# A nanobody against a bacterial acyl-CoA thioesterase

The starting design is a 113-residue nanobody that rests all three of its CDR loops on a bacterial acyl-CoA thioesterase.

Target sequence: MRRRVQYYETDRMGITHHSNYIRWFEEARIDFLREMGWGYDKLEEMGIMIPVTLVECKYKKSTTFADEVEITVEIEKFQGVRLCLNYQIKNDKEEVVCTGRSEHCFLNPQGKVLRLEREYPKFYQDLKKLEKEE

Starting nanobody: DVQLQASGGGSVQAGGSLRLSCVASQNLSRKYRLGWYRQVPGSQRERVALILGKLINYAGSVEGRFTISRDNAKNSIYLQMNNLKPEDSAVYYCRAYYLHEYWGQGTQVTVSS

Backbone model:
């Protein structure tokens, strides 16, 4: 997913505030799943919620207003009840500016853990097919 | 960088078949999102079919009728379109995306009733 750094995303130092990289991870995650046919709006209509349980972010280079960045997402691991994603952000010079990781669980609207393999087999199989090979 | 050459469009009667081809100028790794999109004038491009790693996904309107495939030895992506309907008429574009987005030039598909 490609985006431009917005003026309101910069801090008093004139660089992107560190919290916005985590928001970019979310944008890229949602875009990734939507392209795979599993947009969050569709998943929520089906009764699937995907809350974040952990996020990790490593900052390597700064970005500033109007910089162009590319956020890539891949499934590190999928164990049915937990989804682990990796993120990488590059600038226009092909330099890595940020890397990250997130963990997610799957809940129904009542907050109960979903059994995706049993209740949503197509979604389960698609996530397994996207899992990074070792 | 990567250039994509789309071909195989044409005119066909409803119920007919066409096969689209897209040749990449270089080998594309499994990290690339490879797909076919279509556009009618005045509308946004819509996803028709996608390959990423082992995942193959289709738009609901074409599922069961269209089949996407790839041939790594030929750096090619294909879209087999069966049981074509007039609403499938569009310009079809191939796409390759990993760090940068690359589009083919498009190929017209016209399905008459």
């Amino acid at each position: 997913m490609r985006r431009r750094v917005q003026y309101y995303e910069t801090d008093r130092m004139g660089i992107t505030h560190h919290s916005n990289y985590i928001r970019w991870f979310e944008e890229a995650r949602i875009d990734f799943l939507r392209e795979m046919g599993w947009g969050y709006d569709k998943l929520e209509e089906m009764g699937i919620m995907i809350p974040v349980t952990l996020v990790e972010c490593k900052y390597k280079k700064s970005t500033t207003f109007a910089d162009e960045v590319e956020i890539t997402v891949e499934i590190e691991k999928f164990q049915g009840v937990r989804l682990c994603l990796n993120y990488q952000i590059k600038n226009d010079k092909e330099e890595v500016v940020c890397t990250g990781r997130s963990e997610h669980c799957f809940l129904n609207p009542q907050g109960k853990v979903l059994r995706l393999e049993r209740e949503y087999p197509k979604f389960y199989q698609d996530l397994k097919k996207l899992e990074k090979e070792e | 960088d990567v250039q994509l050459q789309a071909s195989g469009g044409g005119s066909v009667q409803a119920g007919g078949s066409l096969r689209l081809s897209c040749v990449a100028s270089q080998n594309l790794s499994r990290k690339y999102r490879l797909g076919w999109y279509r556009q009618v004038p005045g509308s946004q491009r819509e996803r028709v079919a996608l390959i990423l790693g082992k995942l193959i996904n289709y738009a609901g309107s074409v599922e069961g009728r269209f089949t996407i495939s790839r041939d790594n030895a030929k750096n090619s992506i294909y879209l087999q379109m069966n049981n074509l309907k007039p609403e499938d008429s569009a310009v079809y574009y191939c796409r390759a995306y990993y760090l940068h987005e690359y589009w083919g030039q498009g190929t017209q598909v016209t399905v008459s009733s």

Residues are numbered sequentially along each chain, not by an antibody scheme. All structures and changes in binding described here come from computation rather than experiment.

The nanobody's Arg33, Arg47 and Arg95 gather around Glu35 on one target helix. Leu50, Leu52 and Leu55 of CDR2 cover the neighboring target Met36, with the latter two reaching Leu130 on a second helix. CDR3 lies across the target's strands near Met1, Glu70 and Thr72. Each variant is made from, and compared with, the best design so far, called the current lead.

## Arg30Trp and His100Asn

Arg30 in CDR1 forms a salt bridge with target Glu133, and His100 in CDR3 hydrogen-bonds to target Glu94. Replacing both is predicted to diminish binding, and the edits are dropped. The variant cannot be placed reliably on the target. Losing a charge pair may contribute, but the two edits cannot be separated.

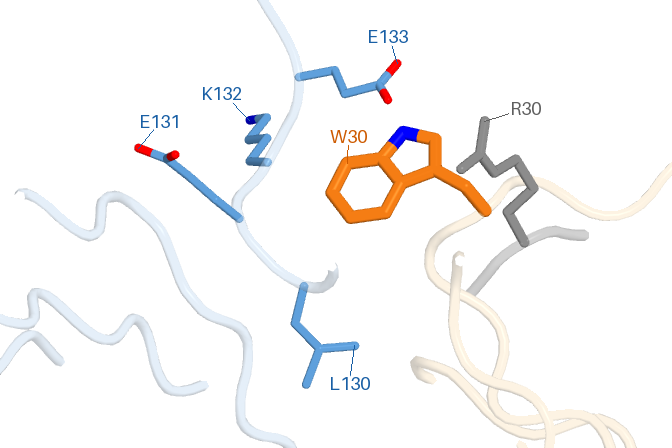
Arg30Trp near target Lys132 and Glu133, with the old side chain gray, the new one orange and target residues blue. These views use one predicted model apiece and draw its polar contacts as dashes; the discussion ignores those that don't recur across predictions.

## Arg30Ala, Arg33Gly and Leu52Pro

Arg30 pairs with target Glu133, and Arg33 with target Glu35. Arg33 and Leu52 both touch the target's Phe32 and Met36, and Leu52 also meets Leu130. This variant is predicted to diminish binding sharply and is discarded. Its position is uncertain, but removing two salt bridges and much nonpolar surface is a plausible cause.

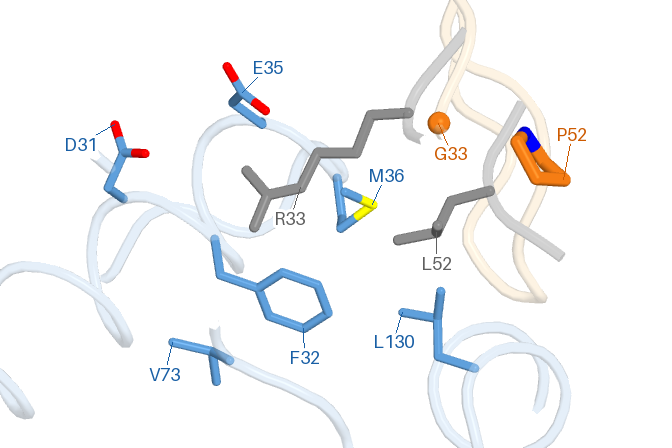
Arg33Gly and Leu52Pro, laid onto the earlier pose, beside target Phe32, Glu35 and Met36.

## Lys54His and Asn57Tyr

In CDR2, Lys54 lies against target Lys129 and pairs with Glu133, while Asn57 hydrogen-bonds to the backbone of target Met36. A large drop in predicted binding follows, so the starting design stays. No dependable pose emerges. Histidine is shorter than lysine and mostly neutral, and tyrosine may crowd the helix end; either could matter.

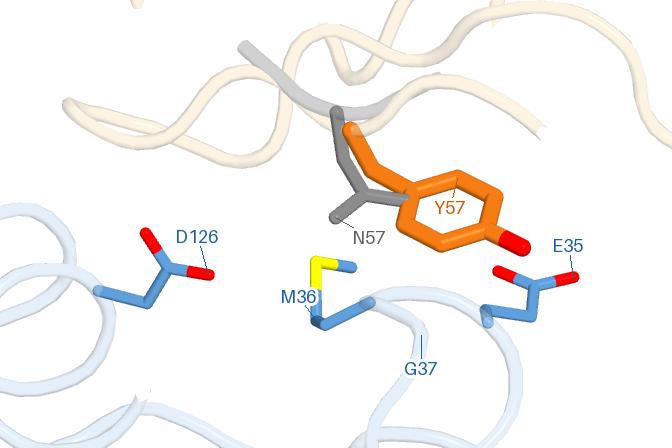
Asn57Tyr, laid onto the earlier pose, near target Met36, Gly37 and Asp126.

## Arg33Lys, Leu50Phe and Tyr97His

Arg33 engages the target's Phe32, Glu35 and Met36, and Leu50 touches Met36. Tyr97 of CDR3 hydrogen-bonds to target Glu70 and the Met1 backbone. Together the edits leave predicted binding about the same, and they are not kept.

The nanobody shifts. Lys33 preserves the salt bridge to target Glu35, Phe50 still meets Met36, and His97 moves against Glu35. New CDR3 contacts with the target's Arg2 and Glu70 may offset losses elsewhere, including the salt bridge from the nanobody's Arg30.

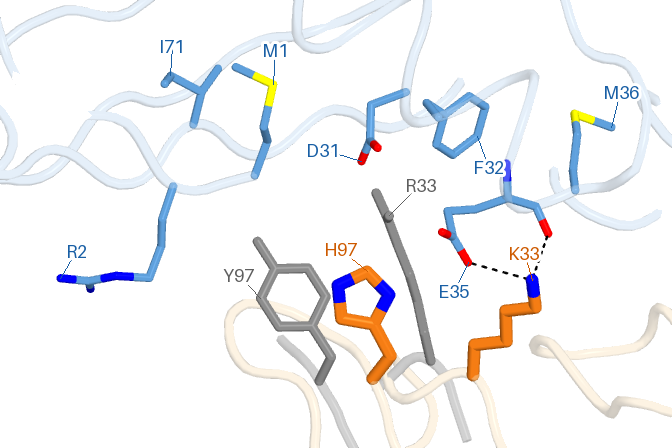
Arg33Lys and Tyr97His with target Met1, Phe32, Glu35 and Met36.

## Leu50Trp, Asn57Ile and Tyr98Gly

Leu50 and Asn57 both contact target Met36, while Tyr98 rests on target Thr72. The three edits are predicted to diminish binding greatly, and none is retained. With no trustworthy placement, the cause is open: tryptophan may be too bulky, or the missing tyrosine ring may leave CDR3 poorly supported.

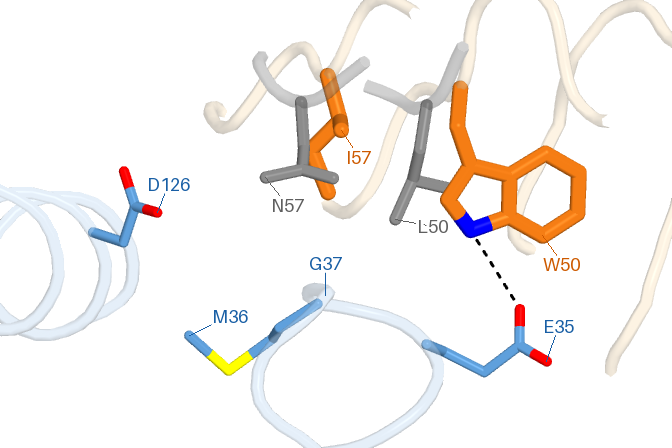
Asn57Ile and Leu50Trp near target Glu35, Met36 and Asp126.

## Leu55Ile and Arg95Pro

Leu55 nestles among the target's Met36, Asp126, Lys129 and Leu130. Arg95, at the base of CDR3, pairs with target Glu35. Predicted binding falls steeply, and the current lead stands. The variant has no well-defined pose. Proline removes a charge and constrains the backbone, while isoleucine branches closer to the main chain than leucine, so either could disturb the fit.

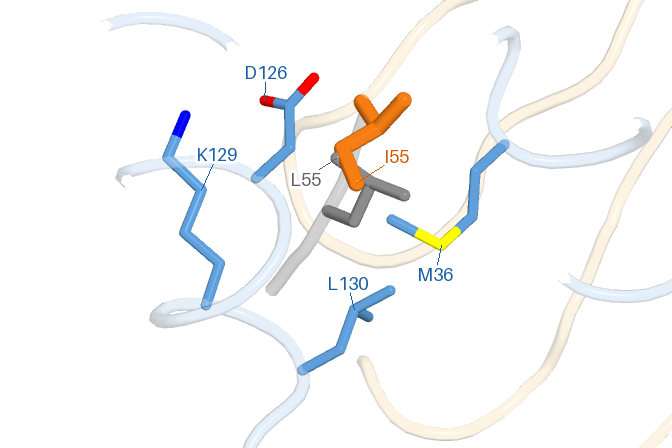
Leu55Ile among target Met36, Asp126, Lys129 and Leu130.

## Leu52His, Asn57Leu and His100Arg

Leu52 covers the target's Phe32, Met36 and Leu130. Asn57 bonds to the target Met36 backbone, and His100 to target Glu94. The combination is predicted to boost binding and becomes the current lead.

His52 keeps all three of leucine's partners, Leu57 trades a hydrogen bond for nonpolar contact with target Met36, and Arg100 only grazes target Asp92. Better coverage of the methionine could explain the gain, though no single edit can be credited.

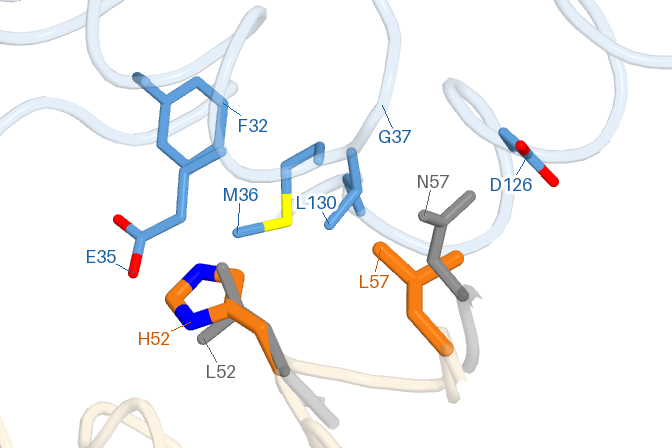
Leu52His and Asn57Leu around target Phe32, Met36 and Leu130.

## Leu99Gly

Leu99 in CDR3 leans on target Lys90. Removing its side chain is predicted to boost binding greatly, and this variant takes over as the current lead.

Gly99 makes a backbone-to-backbone hydrogen bond with target Met1. The nanobody's Arg100 now lies against target Arg2 and forms a salt bridge with Glu70, while Tyr97 gives up its hydrogen bond to that glutamate. Glycine's small size and conformational freedom probably let the loop settle closer to the target's strands.

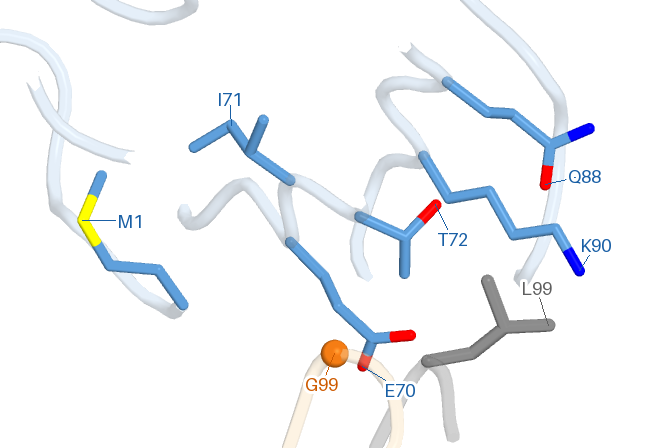
Leu99Gly near target Met1, Glu70 and Lys90.

## His52Ile, Gly99Asp and Arg100His

His52 touches the target's Phe32, Met36 and Leu130, Gly99 bonds to target Met1, and Arg100 pairs with target Glu70 and Glu94. These edits are predicted to diminish binding and are set aside.

Ile52 loses target Phe32. Asp99 exchanges the backbone bond for a salt bridge with target Lys90, but sits near the like-charged Glu94. His100 holds only a hydrogen bond to target Glu94. The new charge pair, and another between the nanobody's Lys31 and target Glu74, apparently fail to cover the losses.

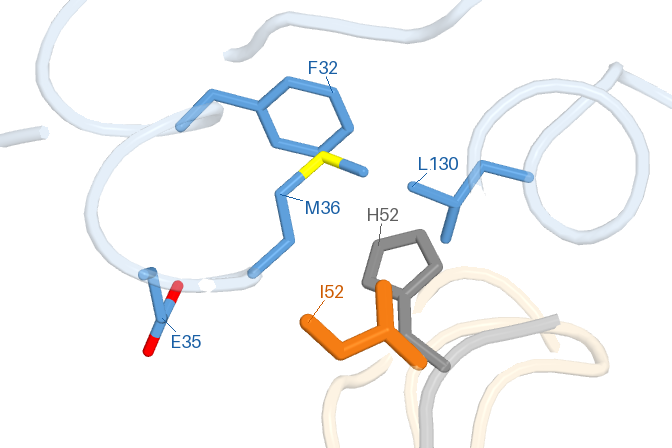
His52Ile beside target Phe32, Met36 and Leu130.

## Glu101Ser

Glu101 in CDR3 has no lasting contact with the target. The edit makes no appreciable difference to predicted binding and is not adopted. Ser101 also stays clear of the target, which probably explains the result, although the nanobody's Arg33 slips off target Phe32.

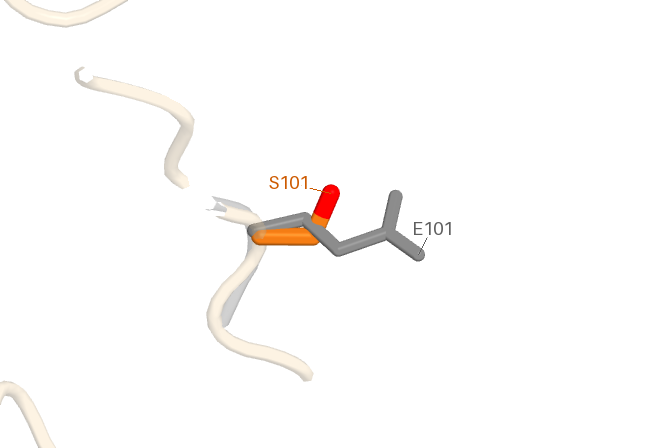
Glu101Ser, with no target residue close enough to be drawn.

## Arg95His

Arg95 forms a salt bridge with target Glu35. Histidine here is predicted to diminish binding, so arginine stays.

His95 makes no persistent target contact. The framework's Arg47 picks up a salt bridge to target Glu35, but Arg33, Leu50 and Arg100 of the nanobody each lose a contact. This single edit suggests that position 95 needs reach and positive charge, and that a neighboring arginine cannot fully stand in.

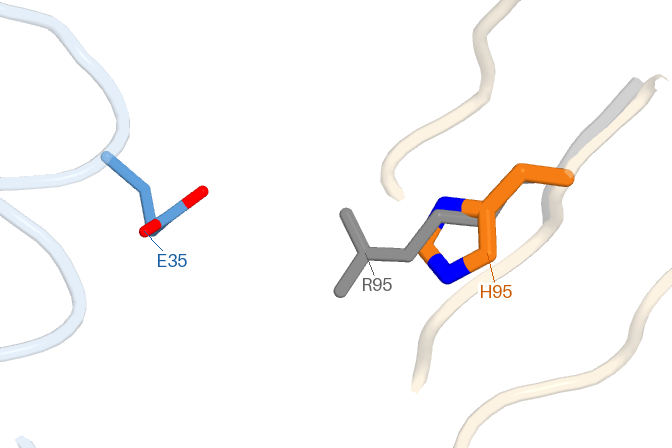
Arg95His and target Glu35.

## Arg33Tyr, Leu50Ala and Leu55Gly

All three original residues touch target Met36. Arg33 also pairs with target Glu35, and Leu55 reaches the second helix. The variant is predicted to diminish binding severely and is not carried forward. Its placement is unreliable, but losing a salt bridge while stripping two leucines from the nonpolar patch would plausibly undermine the interface.

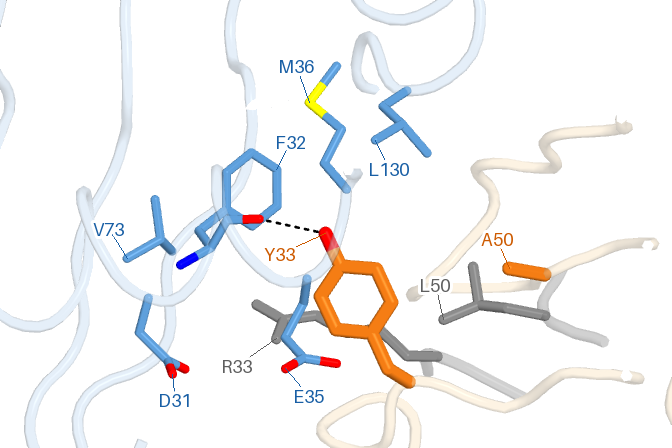
Arg33Tyr and Leu50Ala near target Phe32, Glu35 and Met36.

## Arg95His and Gly99Met

Arg95 pairs with target Glu35, and Gly99 bonds to the target Met1 backbone. The predicted loss of binding is large, and the current lead is unchanged.

His95 again lacks a stable partner. Met99 touches the target's Thr72 and Lys90 but forfeits the backbone bond, and the nanobody's Tyr98 leaves Thr72. Since Arg95His alone costs less, methionine appears to add to the penalty, perhaps by holding the loop away from Met1.

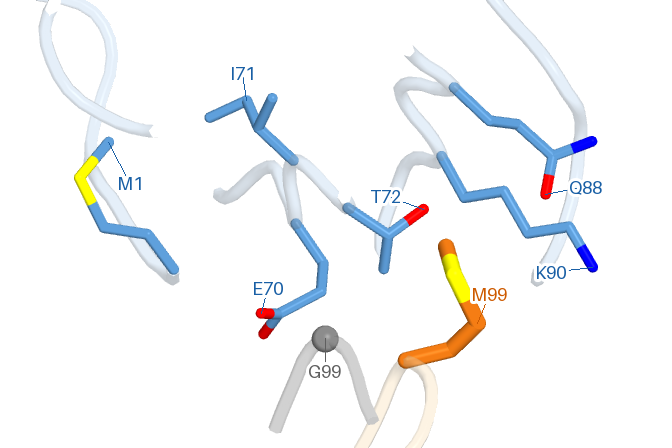
Gly99Met near target Met1, Thr72 and Lys90.

## Arg95Asn, Tyr97Met and Gly99Arg

Arg95 holds target Glu35, while Tyr97 and Gly99 both hydrogen-bond to the backbone of target Met1. Changing all three is predicted to diminish binding heavily, and the variant is dropped. Its pose is unresolved, but the result agrees with the earlier predicted losses on replacing Arg95 or Gly99.

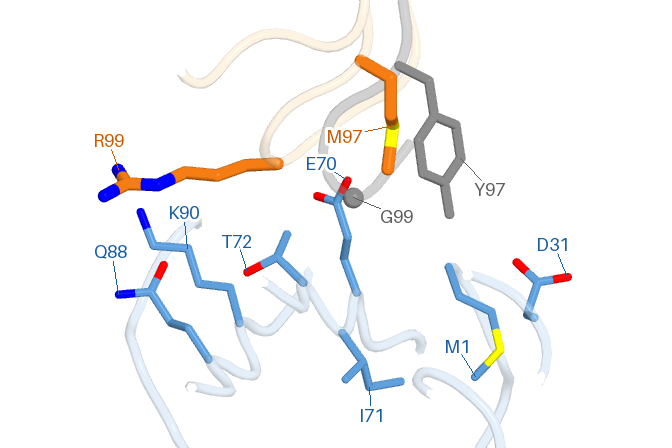
Gly99Arg and Tyr97Met near target Met1, Glu70 and Lys90.

## Gly53Arg and Leu57Lys

In CDR2, Gly53 just brushes target Lys129, and Leu57 rests on target Met36. The pair is predicted to boost binding and becomes the current lead.

Arg53 forms a salt bridge with target Glu74 and lies along Leu130 and Lys132. Lys57 leaves the methionine to pair with target Asp126, despite the like charge of nearby Lys122. Both long side chains reach acids bordering the nonpolar patch, a likely source of the gain, though their shares are unknown.

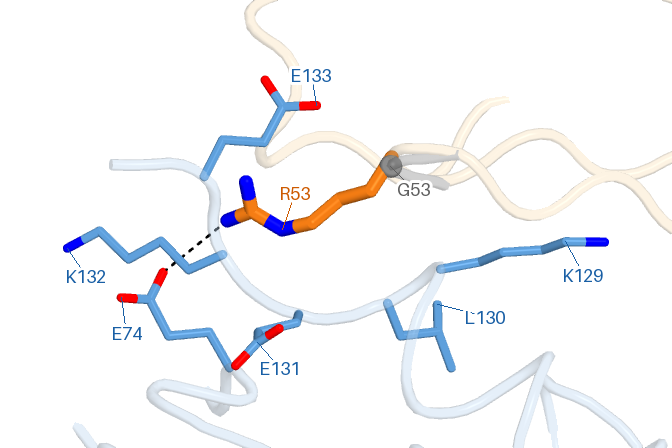
Gly53Arg with target Glu74, Leu130 and Lys132.

## The final design

The best design overall carries Leu52His, Gly53Arg, Asn57Lys, Leu99Gly and His100Arg. Its interface is modelled with confidence, and it is predicted to bind far better than the starting nanobody.

Final nanobody: DVQLQASGGGSVQAGGSLRLSCVASQNLSRKYRLGWYRQVPGSQRERVALIHRKLIKYAGSVEGRFTISRDNAKNSIYLQMNNLKPEDSAVYYCRAYYGREYWGQGTQVTVSS

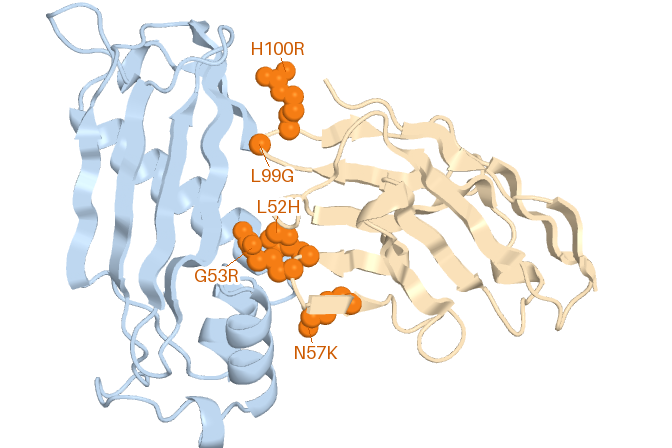
The final complex, with the target pale blue, the nanobody pale orange and side chains that differ from the start as orange spheres.

## What this target wants from a binder

The predictions favor a nonpolar center ringed by long, positive side chains. The binder's Leu50, His52 and Leu55 cover the patch formed by the target's Phe32, Met36 and Leu130. Binder Arg33 and Arg95 hold target Glu35, with the clearest evidence for Arg95; lysine at 33 is tolerated in one combination. Around the rim, binder Arg30, Arg53 and Lys57 meet target Glu133, Glu74 and Asp126, respectively, and Arg100 meets Glu70 and Glu94.

In CDR3, the predictions favor glycine at 99, whose backbone bonds to target Met1, beside tyrosines at 97 and 98. Position 101 appears to matter little. They argue against a side chain at 99 and against a short, uncharged residue at 95. Trimming the leucines over the patch or introducing proline also looks unfavorable, although those edits appear only in combination with others.